Review of a minibinder against an RNA helicase

The starting design was a helical minibinder of 63 residues that laid its second and third helices against an opisthokont RNA helicase, or possibly one domain of it. All structures and effects of sequence changes were computed, not measured.

Target sequence: MDLRDGDSRDEEWGTGGSSGGGNNDNKDYDGPAGMDVDGIIESTWTEVATSFDDMNLNESLLRGIYAYGFEKPSAIQQRAIMPCIKGHDAIAQAQSGTGKTATFSIAILQRIDSKSQETQALILAPTRELAQQIQKVVLALGDYMNVSCHACIGGTNLREDMRRLEMGVQIIVGTPGRVYDMINRRVLEPKDIKMFVLDEADEMLSRGFKDQIYDVFRFLPHDVQVVLLSATMPADVMDVTTKFMRKPITILVRRRS

Starting binder sequence: MSELERLLAEQDEDQKEQYKQLYEALVKFVREGRDVEVLYEYFRPFISKEDYQRLVAFAREEA

Backbone model:
Amino acid sequence: MDLRDGDSRDEEWGTGGSSGGGNNDNKDYDGPAGMDVDGIIESTWTEVATSFDDMNLNESLLRGIYAYGFEKPSAIQQRAIMPCIKGHDAIAQAQSGTGKTATFSIAILQRIDSKSQETQALILAPTRELAQQIQKVVLALGDYMNVSCHACIGGTNLREDMRRLEMGVQIIVGTPGRVYDMINRRVLEPKDIKMFVLDEADEMLSRGFKDQIYDVFRFLPHDVQVVLLSATMPADVMDVTTKFMRKPITILVRRRS
Amino acid sequence: MSELERLLAEQDEDQKEQYKQLYEALVKFVREGRDVEVLYEYFRPFISKEDYQRLVAFAREEA
Repeated sequence: MDLRDGDSRDEEWGTGGSSGGGNNDNKDYDGPAGMDVDGIIESTWTEVATSFDDMNLNESLLRGIYAYGFEKPSAIQQRAIMPCIKGHDAIAQAQSGTGKTATFSIAILQRIDSKSQETQALILAPTRELAQQIQKVVLALGDYMNVSCHACIGGTNLREDMRRLEMGVQIIVGTPGRVYDMINRRVLEPKDIKMFVLDEADEMLSRGFKDQIYDVFRFLPHDVQVVLLSATMPADVMDVTTKFMRKPITILVRRRS
Repeated sequence: MSELERLLAEQDEDQKEQYKQLYEALVKFVREGRDVEVLYEYFRPFISKEDYQRLVAFAREEA
């Protein structure tokens, strides 16, 4: 029999605690942040913020960013967060896994007036799964801010969506059809929405959401900030950019080849 | 081989696809009578002015 049976159980820990769970958010990068410095970013925005500390973020948001497990901004985050915070319309052409969800999530959380319970940000996504993933990221980053975020998606209990929206929700993420339905039913009030995000716009348009996206936009305030993220820029996506946006900042993230 | 096809052949595969998508958007804009110079302002870091003007000319011929 071995001398010290208690200590050998440390390797059994392999699954130890919640440490693995607390760090899985690093998968929102396309790999190690900052290691993509040789990646090619072409942008009409020239400023670069190499640390979250340099972005003048609210202290509670910055705390949430570091508690979530970010160490430094990815290449797209270094270029795109600041113009979005400053209220510029923006086009970001980037593949999945480049950190674009955190980019607009941080910008939204910085721009939210925490004293208001009105809906102030609206995010459209092509699938229920992506909308739920975005909701999780927003809530995690905003954990110290007491913000509300509801995933407004199809295939779930409609009455629960309506009840939650009637109670007031600051940030809504959802699929175009369900979001349009909630606006049309007057349980989602768009009057205070100051930021409108179209995530995976090429995918949403390929799924046939064009009419719902246009209808949703018509309900929004005339001066709403629009942020569009897309892996590709087909004609329908370009059409949206020219109809919804005013002199947008354009950011392209390319792999070095 | 058309002049458009020659321009596309000058580009690597990633750029070729982007030029194709831009060309298709330009044809649509020309057919709708829309201002194509506004679209250049969105894409100027990705395409030279010379290549953009060639795509516009091709789009005007197609429309």

Binder Leu22, Ala25, Leu39 and Phe43 gathered around target Met238, while binder Lys28 and Arg34 formed salt bridges with Asp239 on the same target helix. Binder Gln21 hydrogen-bonded to the backbone of target Met233. Binder Tyr42 and Phe46 reached the neighbouring target strands, at Ile91, Thr250 and Leu252.

1. E17R probably improved binding, by prediction, and the variant became the incumbent. Binder Glu17, on helix 2, had no stable partner, and the arginine only grazed target Thr232. Binder Leu39 also took over from Phe29 against target Thr242. These small shifts did not clearly explain the gain.

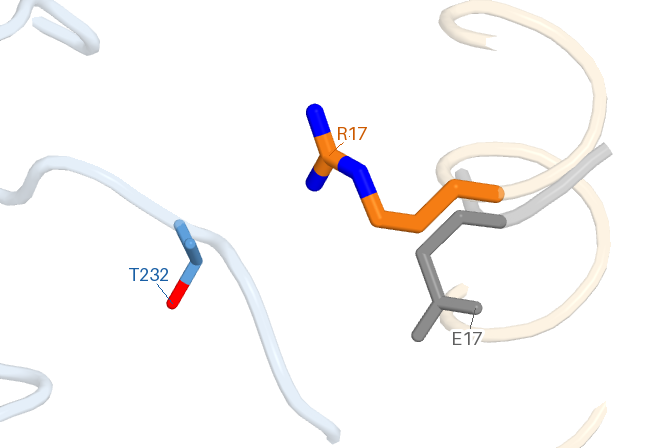
E17R beside target Thr232, with the old side chain gray, the new one orange and the target blue. Each close-up shows one of several predicted models, with close polar atoms joined by dashes; the discussion ignores those that don't recur across predictions.

2. D12E/E32F/E41R/R44Y in the binder was expected to lower affinity for the target sharply. Binder Glu32 had sat near the like-charged target Asp239, and Arg44 against target Thr44, while the other two had little or no contact. Any relief of charge repulsion was evidently not enough: the variant had no reliable placement, and no single edit could be blamed.

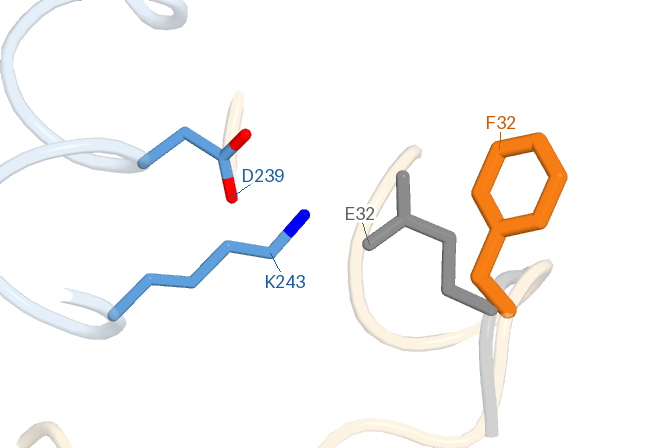
E32F near target Asp239 and Lys243, with the variant overlaid on the incumbent's pose.

3. According to the structural model, Q21V/R34Y/R44Q/P45Y greatly decreased binding and left the pose uncertain. Binder Gln21 had rested on target Met233 and Pro234, and binder Arg44 and Pro45 on target Thr44. Binder Arg34 had formed a salt bridge with target Asp239 that tyrosine could not supply, one plausible cost among the four edits.

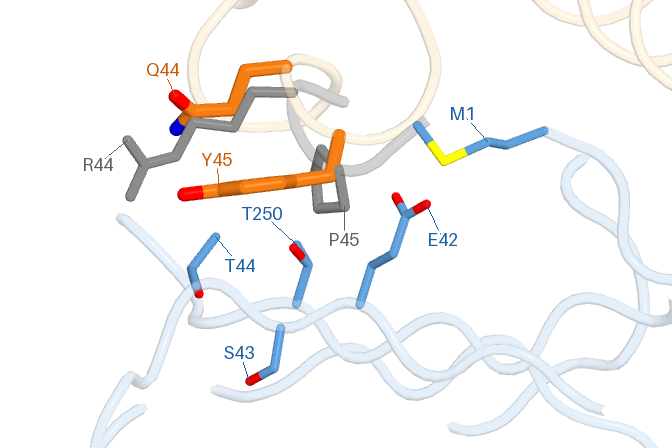
P45Y and R44Q with target Glu42, Ser43, Thr44 and Thr250.

4. Y40W probably impaired binding severely, as the predicted complex no longer had a dependable arrangement. Binder Tyr40, on helix 3, had made no lasting contact with the target, so the contacts did not explain the loss.

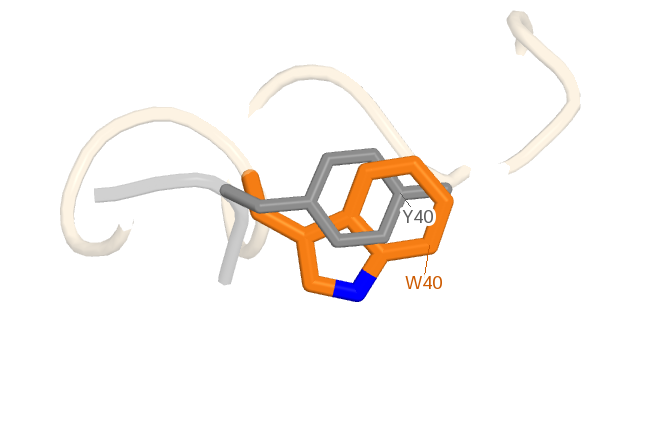
Y40W, with no target residue near enough to draw.

5. A25V was expected to lower affinity for the target. Binder Ala25, on helix 2, had fitted against target Ala235 and Met238. The variant could not be placed with confidence, but the result suggested that this close approach left little room for a branched side chain, which also suits a helix less well.

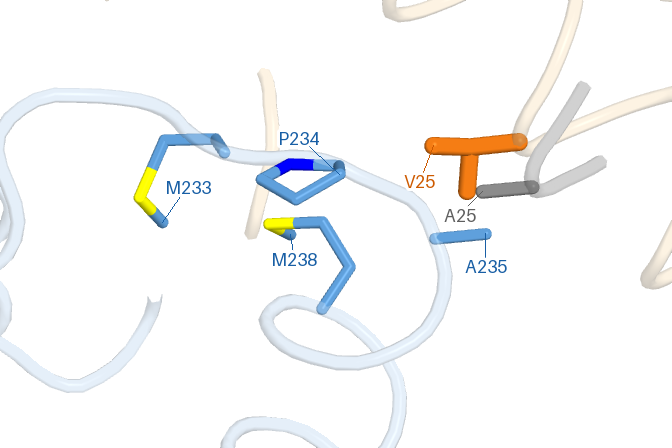
A25V among target Met233, Pro234, Ala235 and Met238.

6. In the model, Y42L decreased binding by a wide margin and gave no settled pose. Binder Tyr42 had lain against target Thr241, Thr242, Met245 and Pro248 and hydrogen-bonded to the Met245 backbone. Leucine offered hydrophobic surface but no polar group, so the loss of that bond may have mattered.

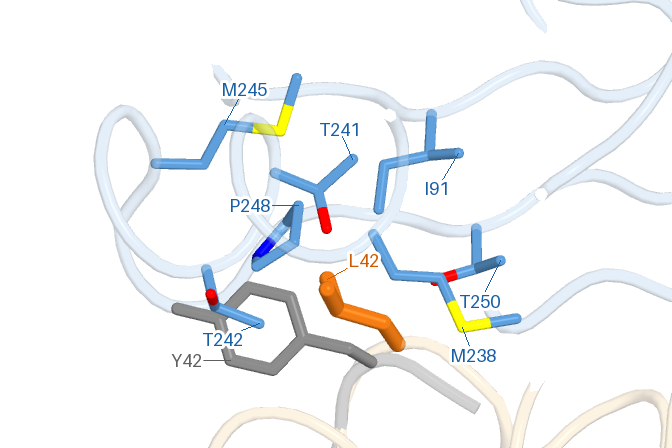
Y42L overlaid on the incumbent's pose, near target Thr241, Thr242, Met245 and Pro248.

7. Q21H/F29L/R34K/L39E probably did great harm to binding, judging by the prediction, and its pose was unresolved. All four binder positions had touched the target between Met233 and Lys243. Putting a charge where binder Leu39 had met target Thr242 could have been costly, as could removing the Phe29 ring from target Met238 and Asp239, but the effects were not separated.

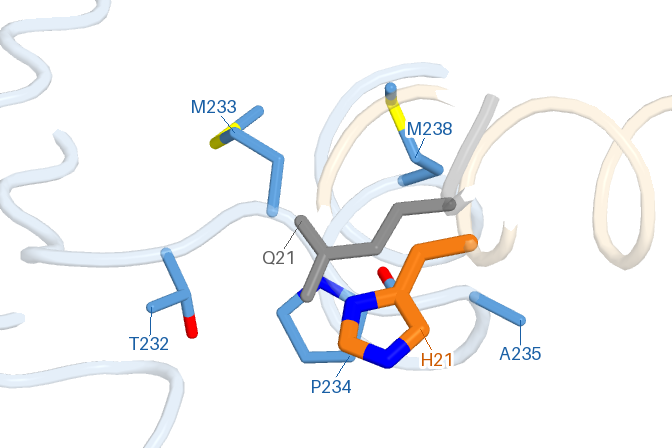
Q21H beside target Thr232, Met233, Pro234, Ala235 and Met238.

8. R44Q alone was expected to leave affinity essentially intact, and it was not carried forward. Glutamine leaned on target Thr44 as the arginine had, suggesting that this helix 3 contact needed no positive charge. The loss in variant 3 therefore more likely involved its other edits.

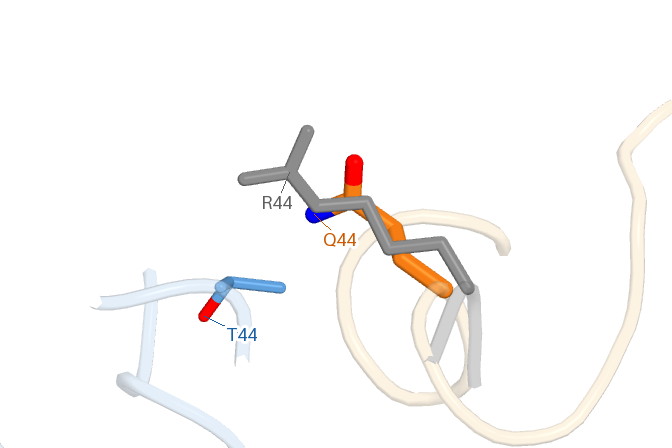
R44Q beside target Thr44.

9. According to the model, K28H/F29K/Y42T/F43L strongly decreased binding, with no trustworthy pose. The edits removed three aromatic rings from the binder's face, two of which had covered target Met238, along with the lysine that had paired with target Asp239. Reduced hydrophobic cover was a reasonable explanation, although no edit was isolated.

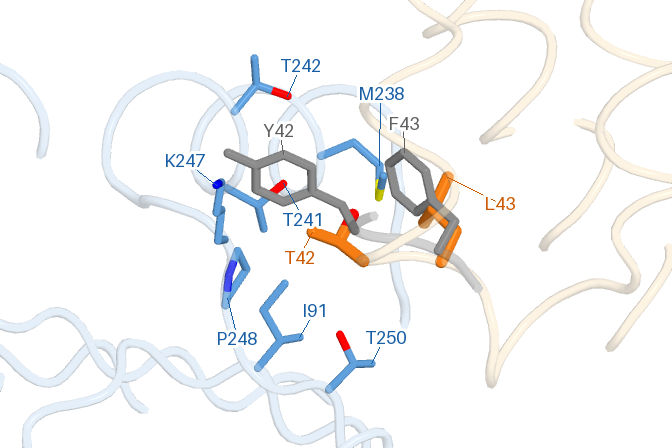
Y42T and F43L with target Ile91, Met238, Thr241, Thr242 and Pro248.

10. D14H/Q18N/K28R/Y42N probably improved binding greatly, as computed, and all four edits entered the incumbent. Binder His14 lay against target Arg254, where aspartate had only brushed nearby residues, and Asn18 kept the hydrogen bond to target Gln93. Binder Arg28 touched target Ala235 and paired with Asp236 instead of Asp239. Binder Asn42 hydrogen-bonded to target Thr241 and, through backbone, to Thr250. Like tyrosine and unlike leucine, asparagine carried a polar group, which may have suited this site, but the credit belonged to the set.

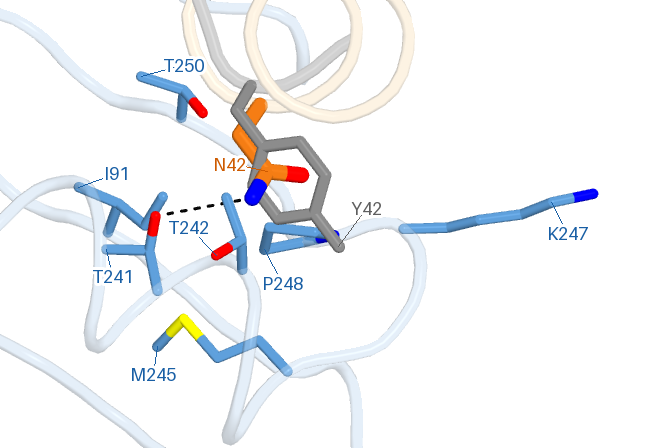
Y42N among target Ile91, Thr241, Thr242, Met245, Pro248 and Thr250.

11. F43N in the binder was expected to lower affinity drastically. Binder Phe43, on helix 3, had occupied a largely nonpolar patch formed by target Ile91, Met233, Met238 and Thr241. A small polar amide presumably could not fill that space, and the variant found no convincing position on the target.

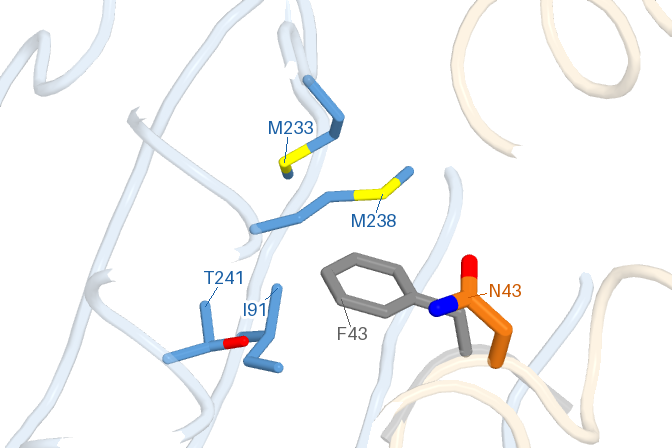
F43N overlaid on the incumbent's pose, with target Ile91, Met233, Met238 and Thr241.

12. According to the structural model, P45G increased binding, and the edit was kept. Binder Pro45 had pressed against target Glu42, Thr44 and Thr250, whereas glycine only skimmed the surface. Nearby, binder Asn42 moved its hydrogen bond to the backbone of target Thr241 and gained contact with Thr242. Removing the rigid proline may have let helix 3 settle more favorably.

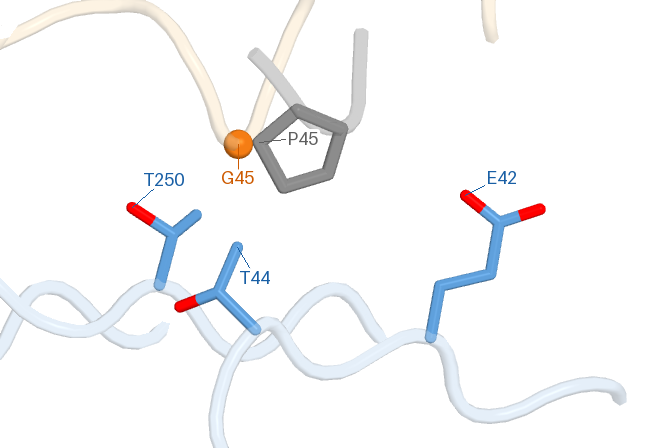
P45G near target Glu42, Thr44 and Thr250.

13. Y40W, retried on the new incumbent, probably impaired binding, though the predicted loss was smaller than before. Neither ring contacted the target steadily. Binder Phe29 lost its contacts with target Met238 and Asp239, while Leu39 gained one with Met238 and several others shifted. The larger ring may have acted indirectly, through the binder's own packing.

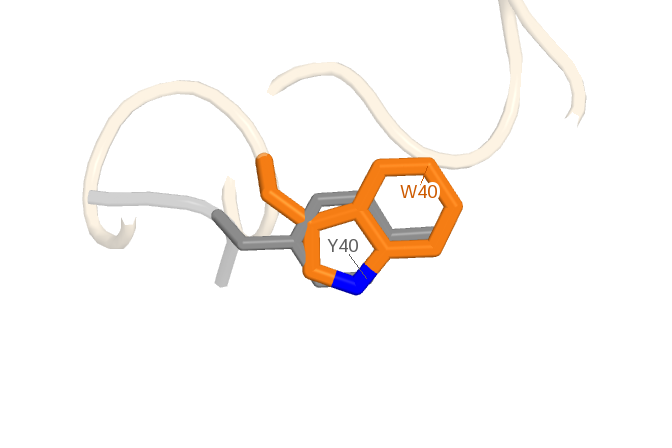
Y40W on binder helix 3, with no target residue within drawing distance.

14. H14M/N18Y/A25G/F29Y was expected to lower affinity substantially, and no clear pose emerged. The edits altered four helix 2 contacts, including those of binder His14 with target Arg254 and Asn18 with target Gln93. Glycine at position 25 might have loosened the helix and left a gap over target Ala235 and Met238, but its share of the loss was unknown.

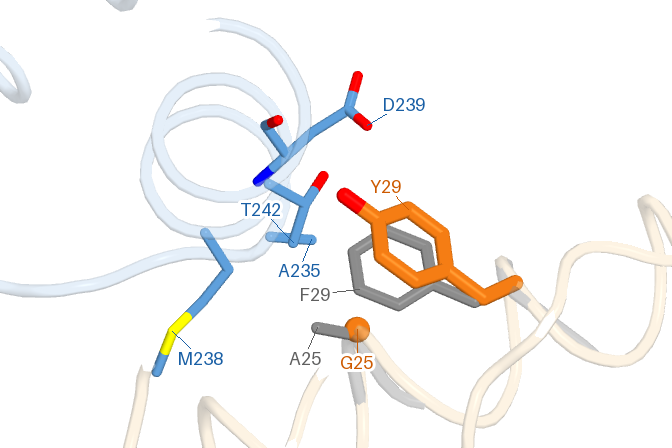
F29Y and A25G overlaid on the incumbent's pose, with target Ala235, Met238, Asp239 and Thr242.

15. As modelled, N18V/Q21V/A25I/F46W greatly decreased binding and left the placement in doubt. The valines could not reproduce the side-chain hydrogen bonds to target Gln93 and the Met233 backbone. Isoleucine repeated the branching tried in variant 5, and tryptophan enlarged a ring already seated on target Ile91, Met233, Thr250 and Leu252. Any of these could have contributed.

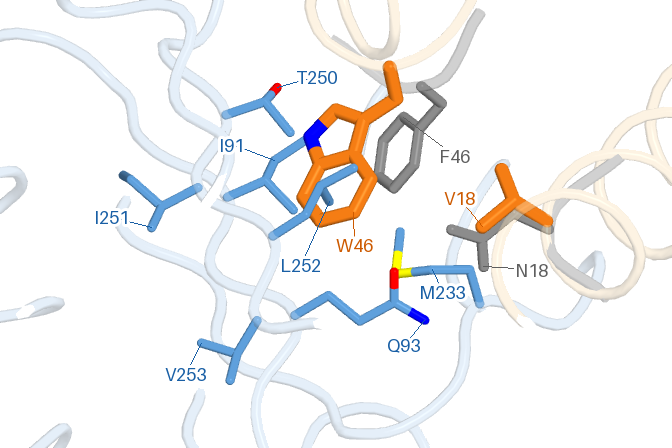
F46W and N18V with target Ile91, Gln93, Met233, Thr250 and Leu252.

16. Q53K probably made no real difference to binding, going by the prediction, and the incumbent stayed. Neither glutamine nor lysine at this position on binder helix 4 made a persistent target contact, consistent with a site outside the interface.

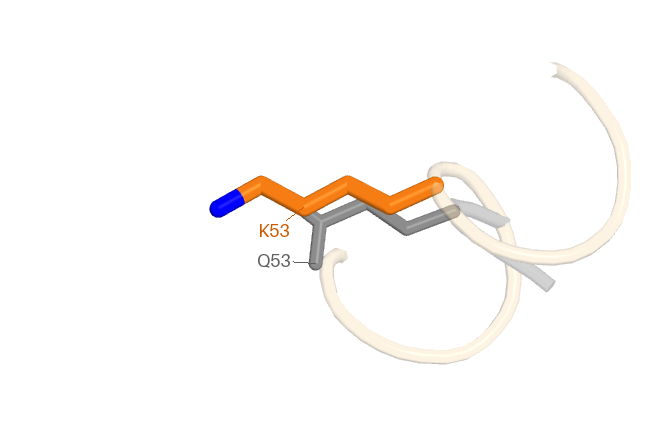
Q53K, with no target residue close enough to show.

The best design was variant 12, which carried D14H/E17R/Q18N/K28R/Y42N/P45G. It had a confidently modelled interface and was predicted to bind far better than the starting design.

Final binder sequence: MSELERLLAEQDEHQKRNYKQLYEALVRFVREGRDVEVLYENFRGFISKEDYQRLVAFAREEA

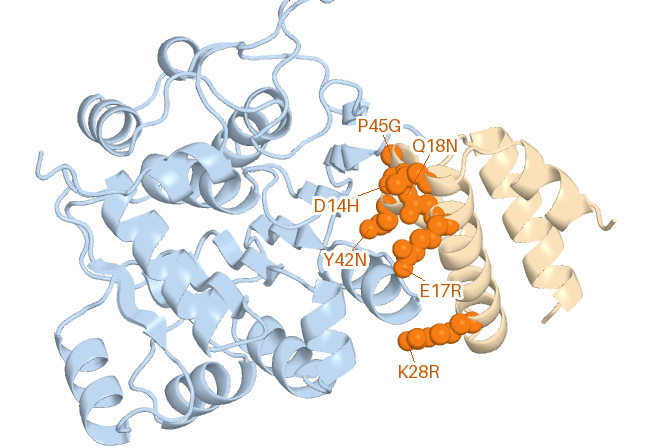
The final complex, with the target pale blue, the binder pale orange and the side chains changed from the start as orange spheres.

The predictions favored a hydrophobic centre over target Met238, built from binder Leu22, Ala25, Phe29 and Phe43, with Leu39 on target Thr242 and Phe46 on the adjoining strands. Single edits supported a small side chain at position 25 and a large nonpolar one at 43. The roles of the others rested on contacts or combined edits.

Around that centre, the favored binder offered polar partners: Asn18 for target Gln93, Gln21 for the target Met233 backbone, and Asn42 for the backbone of target Thr241 and Met245. Binder Arg28 and Arg34 met the target's acidic Asp236 and Asp239, while binder Asp12 and His14 met target Arg254. Arginine at 17 and glycine at 45 were each preferred despite little direct contact, and positions 44 and 53 tolerated the single edits tried. The predictions argued against valine at 25, tryptophan at 40, leucine at 42 and asparagine at 43, and against stripping several aromatic or hydrogen-bonding contacts at once.